Our target is bL20, a protein of the large ribosomal subunit from Dehalococcoides mccartyi. The site lies toward its C-terminal end, where helices and loops present alanines and larger hydrophobic side chains among scattered charges.

The target sequence: MARIKGGLATHKRHKKVLALTKGHASTRHSLFKRAHESMVHAMSYAFAHRRARKGDMRRLWITRINAAARAEGLTYGELISGLKVAGIDINRKVLADMAISDTVAFAAVAAKAAAAKAN

The binder is a nanobody, which starts as: EVQLLESGGGLVQPGGSLRLSCAASGFTISSYTMSWVRQAPGKGPEWVSGITPRGGLTYYARSVKGRFTISRDNSKNTLYLQMNSLRAEDTAVYYCARERATKGSPSPSDLYDYRGQGTLVTVSS

Co-folded model of the target and the binder:
Amino acid sequence: MARIKGGLATHKRHKKVLALTKGHASTRHSLFKRAHESMVHAMSYAFAHRRARKGDMRRLWITRINAAARAEGLTYGELISGLKVAGIDINRKVLADMAISDTVAFAAVAAKAAAAKAN
Amino acid sequence: EVQLLESGGGLVQPGGSLRLSCAASGFTISSYTMSWVRQAPGKGPEWVSGITPRGGLTYYARSVKGRFTISRDNSKNTLYLQMNSLRAEDTAVYYCARERATKGSPSPSDLYDYRGQGTLVTVSS
Repeated sequence: MARIKGGLATHKRHKKVLALTKGHASTRHSLFKRAHESMVHAMSYAFAHRRARKGDMRRLWITRINAAARAEGLTYGELISGLKVAGIDINRKVLADMAISDTVAFAAVAAKAAAAKAN
Repeated sequence: EVQLLESGGGLVQPGGSLRLSCAASGFTISSYTMSWVRQAPGKGPEWVSGITPRGGLTYYARSVKGRFTISRDNSKNTLYLQMNSLRAEDTAVYYCARERATKGSPSPSDLYDYRGQGTLVTVSS
């Protein structure tokens, strides 16, 4: 049976648990397989959980920025593009924080982006 | 009546430093996004740096990031721009500006509702 297909992309990394011996291969092979699969599962789960959490935070920032930008008449892409054209160096975390904690400041940043794009 | 008065400009050699001040009256600077804008001879205005009212988040034009620091002293109602590692291309009249809090962004001339008279910074050997 194919091992857990969703989390199994990295099965090949750790397969050194047991050496097989003649005459006992089926028992030792089964034990090796279970140990290997358990180890791969634990490692894959930990990595996926950390990656999912980081991706969730960035996605949250972008969602917040996009909502605030649309209230100012811009899409997220238009805002980011406009900030680049205007030469404004500001990261997504700060933009998202501004969008929530200080809507007046966000509006001012959005206005600079829009003015830069109007050319 | 809202007034903004810039000072601290002058002649400085490349690599030198200056600190600009902007004394505000008629409003509380911590309630508005404040910016420094500069205009080099024969050029259009260029935004340099901004500071938000709450939390004091600061942000910079890429051309000055790492060299310039915007700050404010709320007890003196004064905005500052510390300029380090100055270059010839930093030569300009520097304006302190209060950003308009209006929705939308119709044109560059509508970004600020008040600005000062400016202070000249000349970077030359």

Every structure and outcome here is a computed prediction, with no binding measurement behind it. Numbering is sequential along each chain, not by an antibody scheme, and residues are the binder's unless assigned to the target.

## Variant 1: positions 35 and 103

We begin with glutamine in place of Ser35 and phenylalanine in place of Lys103, and the variant is predicted to bind more weakly than the start. Ser35, in CDR1, originally grazes target Lys112, while Lys103, in CDR3, brushes target Ala71 and Glu72. Losing a positive charge near that glutamate may hurt, but the variant cannot be placed reliably.

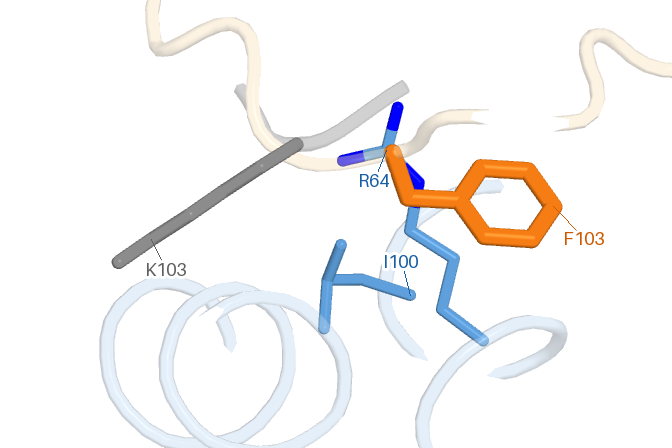
Phenylalanine (orange) in place of Lys103 (gray), with target Arg64 and Ile100 (blue) and the old binder laid onto the new pose. Here and below, any dashes link polar atoms that lie close in one sampled model; a bond that most other predictions lack is treated as absent in the text.

## Variant 2: positions 105 and 111

With tryptophan in place of Ser105 and aspartate in place of Leu111, both in CDR3, predicted binding weakens. Ser105 only skims the target, but Leu111 rests against target Ala111 and Lys112. The new contacts are uncertain, though a short, charged aspartate seems a poor substitute for that packing.

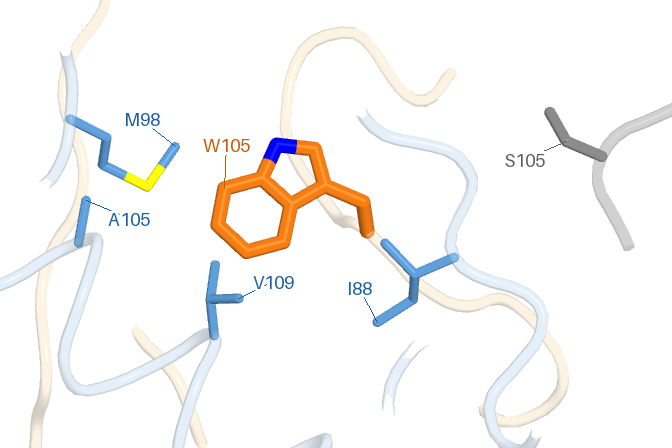
Tryptophan in place of Ser105, with target Ile88, Met98, Ala105 and Val109, old binder overlaid on the new pose.

## Variant 3: positions 108 and 111

Glycine in place of Pro108 and proline in place of Leu111 give a design predicted to bind more weakly. The original pair covers target Ala111, Lys112 and Ala115. Both swaps could reshape CDR3, but no dependable structure shows how.

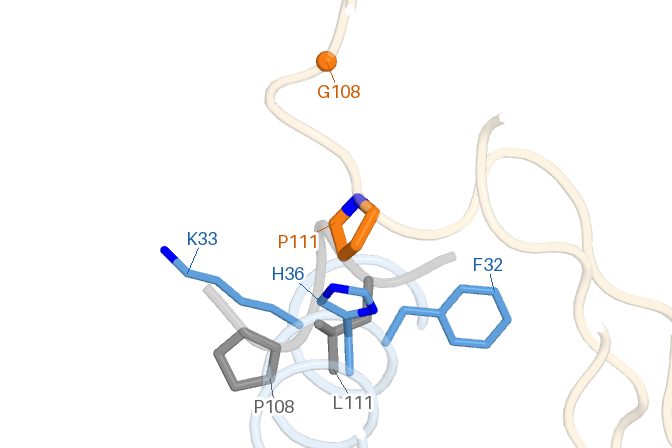
Proline in place of Leu111 and glycine in place of Pro108, with target Phe32, Lys33 and His36, old binder overlaid.

## Variant 4: positions 52 and 108

Now take methionine in place of both Thr52 and Pro108: modelled binding is weaker. Thr52, in CDR2, nestles against target Met98 and Ala105, and Pro108 against target Ala115. Longer side chains may crowd these spots, although their placement is unresolved.

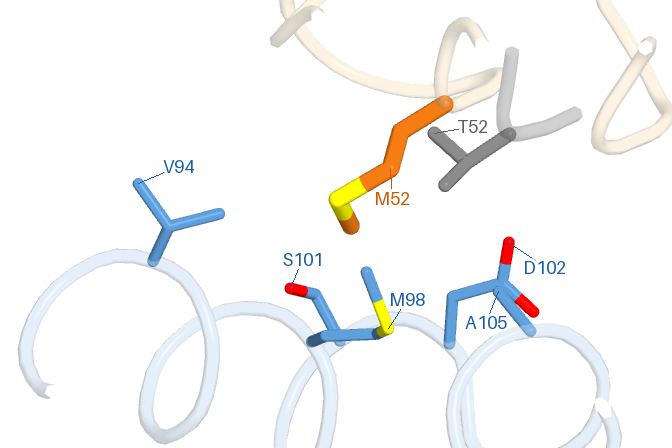
Methionine in place of Thr52, with target Met98, Asp102 and Ala105.

## Variant 5: positions 33, 57 and 59

This variant has leucine in place of Thr33, phenylalanine in place of Leu57 and aspartate in place of Tyr59. It is predicted to bind more weakly, so the start remains the running best. Thr33, in CDR1, scarcely reaches the target. In CDR2, Leu57 meets target Val94, and Tyr59 lies across target Ile90, Met98 and Val109. Without a trustworthy pose, we can only suspect that this hydrophobic patch disfavors a charge.

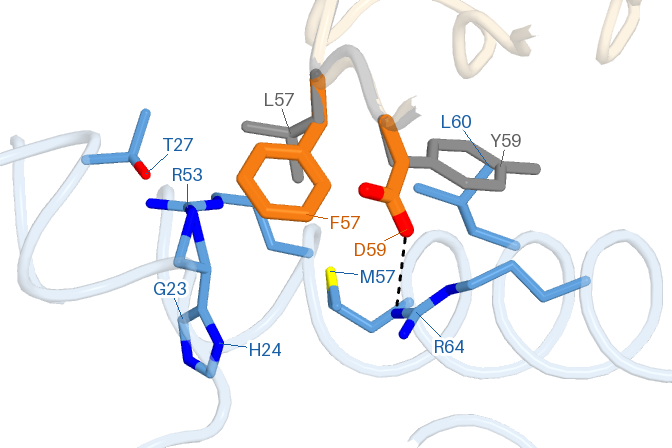
Phenylalanine in place of Leu57 and aspartate in place of Tyr59, with target His24, Arg53 and Met57, old binder overlaid.

## Variant 6: positions 33, 53 and 102

Next come methionine in place of Thr33, threonine in place of Pro53 and tyrosine in place of Thr102. The design is predicted to bind far more tightly and becomes the running best. Where Thr33 grazed target Ala105, Met33 reaches across target Val104, Ala105 and Ala108. Thr53, in CDR2, touches target Asp102 less than proline did, while Tyr102, in CDR3, adds light contacts with target Glu72, Ala107 and Ala111. Elsewhere, Tyr59 gains a hydrogen bond to target Lys112, and some packing is lost. New hydrophobic contact plausibly helps, but no single swap can take the credit.

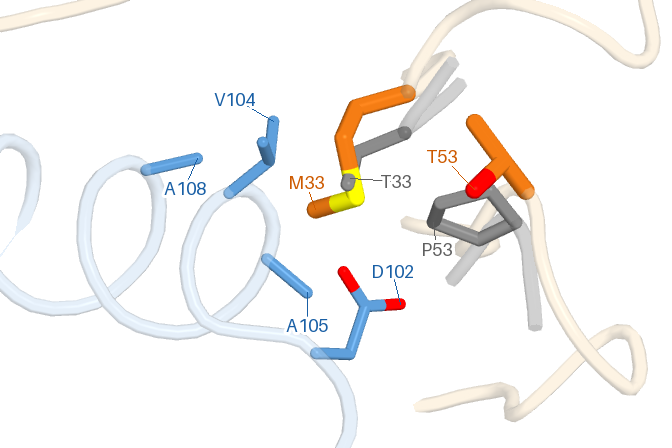
Methionine in place of Thr33 and threonine in place of Pro53, with target Asp102, Val104, Ala105 and Ala108.

## Variant 7: positions 53 and 112

Put histidine in place of Thr53 and glutamine in place of Tyr112, and predicted binding falls sharply. Thr53 only brushes target Asp102, as CDR3's Tyr112 does target Lys112. Such faint contacts do not explain the drop, and the new arrangement is uncertain.

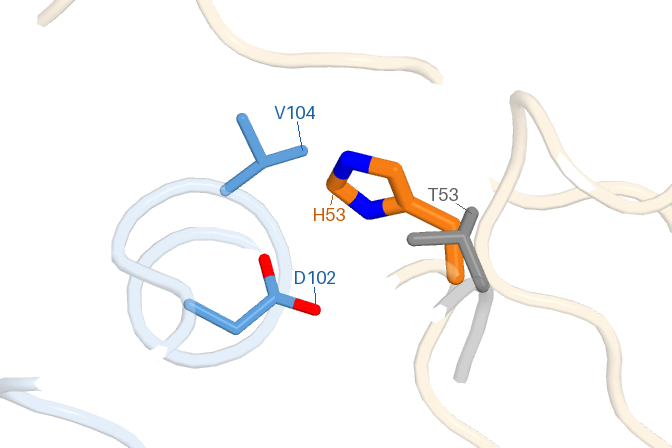
Histidine in place of Thr53, with target Asp102 and Val104.

## Variant 8: positions 54 and 106

With lysine in place of Arg54 and tyrosine in place of Pro106, the nanobody is predicted to bind more tightly, and we keep both. In CDR2, Lys54 gives up arginine's light contacts with target Ser101 and Asp102. In CDR3, Tyr106 retains proline's packing against target Ala111 and Ala114 and adds a hydrogen bond to the backbone of target Glu72. A ring that covers alanines while offering a hydroxyl may be the advantage.

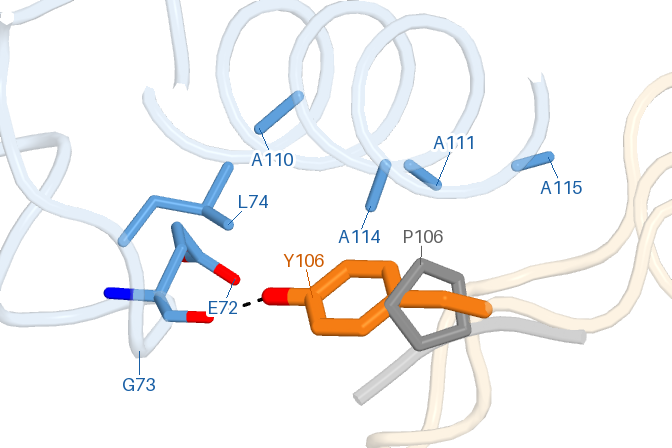
Tyrosine in place of Pro106, with target Glu72, Ala111 and Ala114.

## Variant 9: positions 33, 57 and 102

Threonine in place of Met33, isoleucine in place of Leu57 and valine in place of Tyr102 together weaken predicted binding. Position 33 loses its broad packing, position 102 lets go of target Ala111, and position 57 shifts from target Val94 to Met98. Tyr59 also loses its hydrogen bond. New hydrogen bonds from Thr53 to target Asp102 apparently do not compensate.

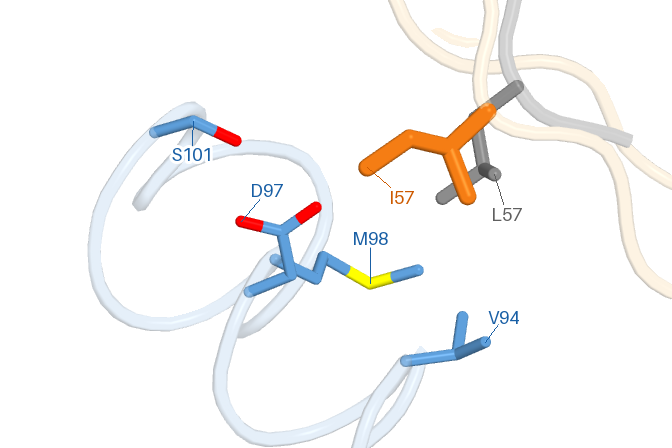
Isoleucine in place of Leu57, with target Val94, Asp97 and Met98.

## Variant 10: positions 33, 102 and 106

Here starting residues return: threonine in place of both Met33 and Tyr102, and proline in place of Tyr106. This is predicted to bind more weakly than the running best. Packing fades to glancing contact at all three positions, and the hydrogen bond to target Glu72 disappears. Thinner coverage of the alanine-rich helix is a likely cause.

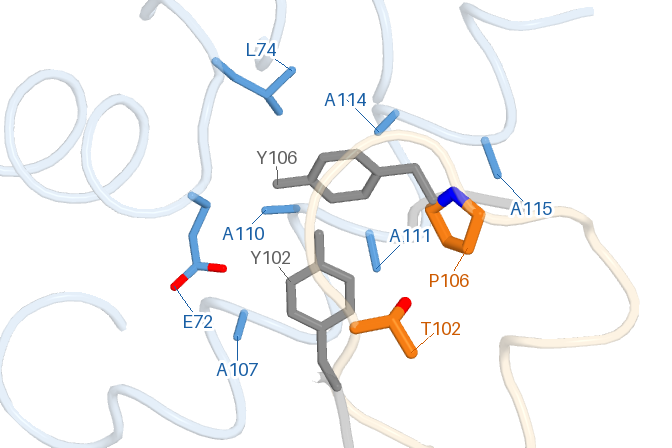
Proline in place of Tyr106 and threonine in place of Tyr102, with target Glu72, Ala107, Ala111 and Ala114.

## Variant 11: positions 33, 53 and 57

Now combine threonine in place of Met33, alanine in place of Thr53 and isoleucine in place of Leu57. Predicted to bind slightly more tightly, this becomes the running best. Methionine's packing goes, but the backbones of Ala53 and Lys54 now hydrogen-bond to target Asp102. Ile57 trades target Val94 for Asp97 and Met98, and Thr52 and Tyr59 also settle against that methionine. Variant 9 shares two of these swaps, so the difference lies in having Ala53, keeping Tyr102, or both.

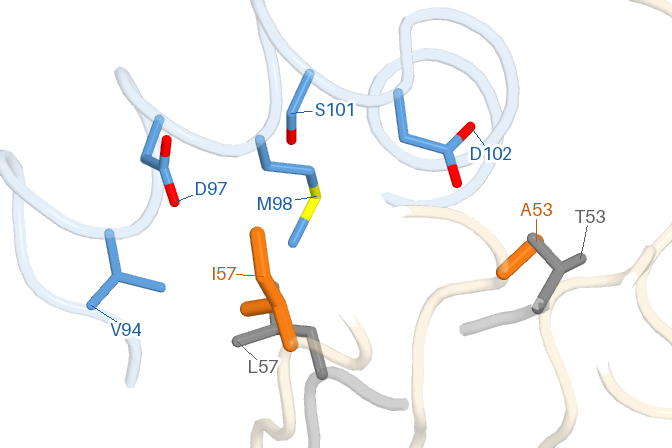
Isoleucine in place of Leu57 and alanine in place of Thr53, with target Asp97, Met98 and Asp102.

## Variant 12: positions 53, 57 and 101

With tyrosine in place of Ala53, histidine in place of Ile57 and isoleucine in place of Ala101, binding is expected to be far weaker. His57 adds a hydrogen bond to target Asp97, and Ile101, in CDR3, firms up contact with target Val104. Tyr53, however, loses the backbone hydrogen bond to target Asp102. Alongside variant 7, this suggests that aromatic side chains fit poorly at position 53, though neither variant isolates that swap.

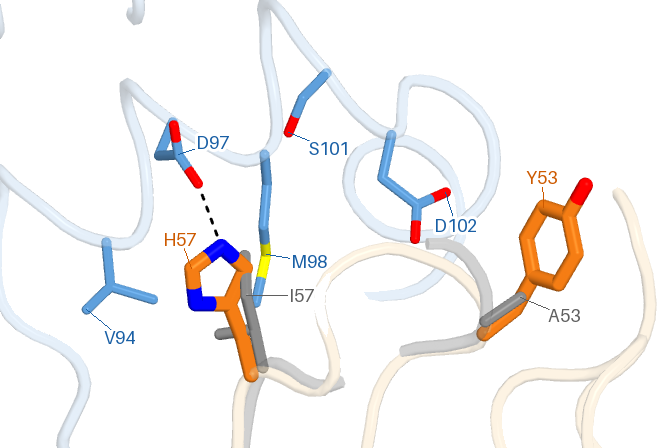
Histidine in place of Ile57 and tyrosine in place of Ala53, with target Asp97, Met98 and Asp102.

## Variant 13: positions 52, 107 and 109

Consider phenylalanine in place of Thr52, tyrosine in place of Ser107 and proline in place of Ser109. The result is predicted to bind much more weakly. Phe52 extends its packing to target Val109. In CDR3, where neither serine had steady contact, Tyr107 reaches target Ala118 and Pro109 stays clear. But both backbone hydrogen bonds to target Asp102 vanish, perhaps because the bulky phenylalanine displaces CDR2.

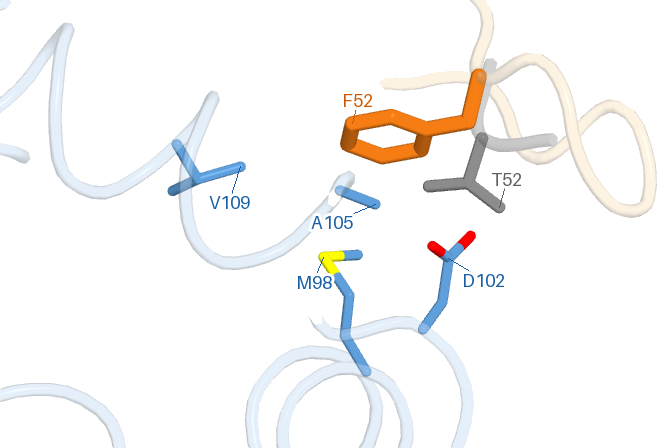
Phenylalanine in place of Thr52, with target Met98, Asp102, Ala105 and Val109.

## Variant 14: positions 35 and 107

Tryptophan in place of Ser35 and valine in place of Ser107 make computed binding far weaker. Ser35 just reaches target Lys112, Ser107 has no lasting contact, and no reliable pose emerges. Taken with variant 1, this may mean position 35 has little room.

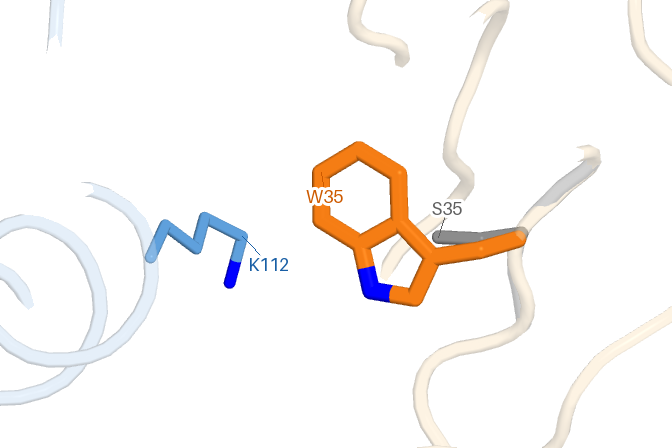
Tryptophan in place of Ser35, with target Lys112, old binder overlaid on the new pose.

## Variant 15: positions 54 and 111

Given tyrosine in place of Lys54 and alanine in place of Leu111, the design is predicted to bind more weakly. Tyr54 keeps the backbone hydrogen bond to target Asp102 but loses packing against target Ser101. Ala111 gives up leucine's contacts with target Ala111 and Lys112, presumably because it is too short.

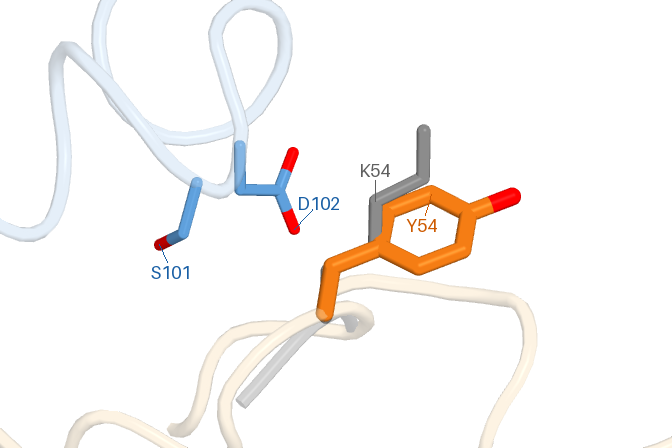
Tyrosine in place of Lys54, with target Ser101 and Asp102.

## Variant 16: positions 31, 57 and 106

Lysine in place of Ser31, leucine in place of Ile57 and isoleucine in place of Tyr106 leave predicted binding about unchanged, and the running best stands. Position 31, in CDR1, stays off the target. Ile106 loses tyrosine's hydrogen bond and most of its packing, while Leu57 adds target Val94 and framework Arg62 hydrogen-bonds to the backbone of target Lys84. Gains and losses may cancel.

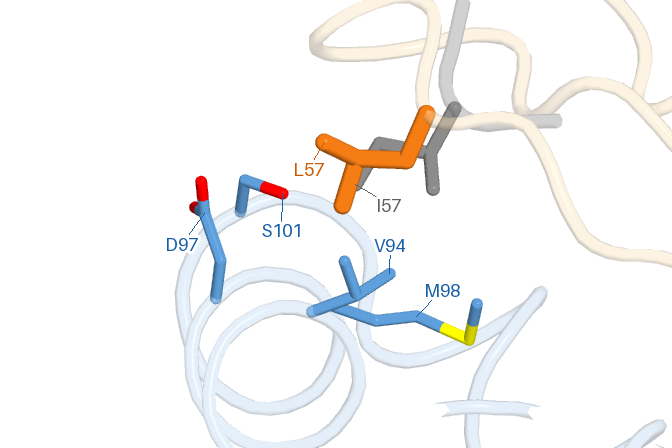
Leucine in place of Ile57, with target Val94, Asp97 and Met98.

## The design and its lessons

The overall best is variant 11: EVQLLESGGGLVQPGGSLRLSCAASGFTISSYTMSWVRQAPGKGPEWVSGITAKGGITYYARSVKGRFTISRDNSKNTLYLQMNSLRAEDTAVYYCARERAYKGSYSPSDLYDYRGQGTLVTVSS

It differs from the start at Ala53, Lys54, Ile57, Tyr102 and Tyr106 and is predicted to bind far more tightly, with moderate confidence in the modelled interface.

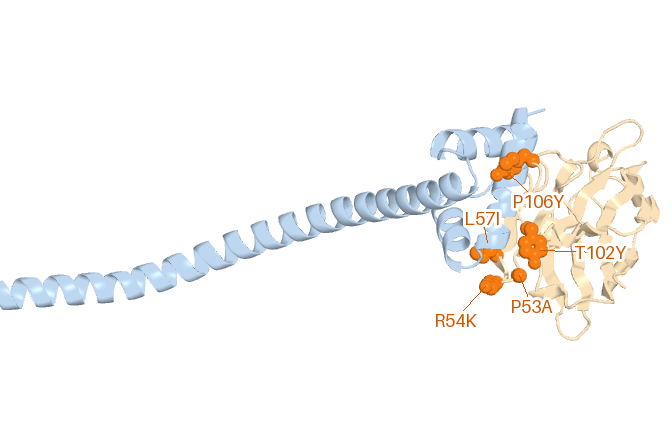
The final complex, with the target pale blue, the binder pale orange and side chains changed from the start as orange spheres.

So what does this target want? The predictions favor a compact CDR2, with small side chains at 52 and 53 and the backbone of 53 and 54 bonded to target Asp102. Beside these, isoleucine or leucine at 57 and tyrosine at 59 cover the hydrophobic patch around target Met98.

In CDR3, they favor Tyr102, with Tyr106, Pro108 and Leu111 along the alanine-rich helix, although Tyr106 appears replaceable alongside other changes. Charges pair up too: Glu99 with target Lys112, and Lys103 with target Glu72. The framework, never varied, sets Trp47 against target Ile88 and Lys112, bonds the backbones of Tyr60 and Arg62 to target Asp89 and Gly87, and bridges Lys65 to that aspartate.

Because swaps always come in groups, the cautions are inferences. The predictions disfavor bulk at 35, 52 and 53, an acidic residue at 59, and giving up the leucine at 111.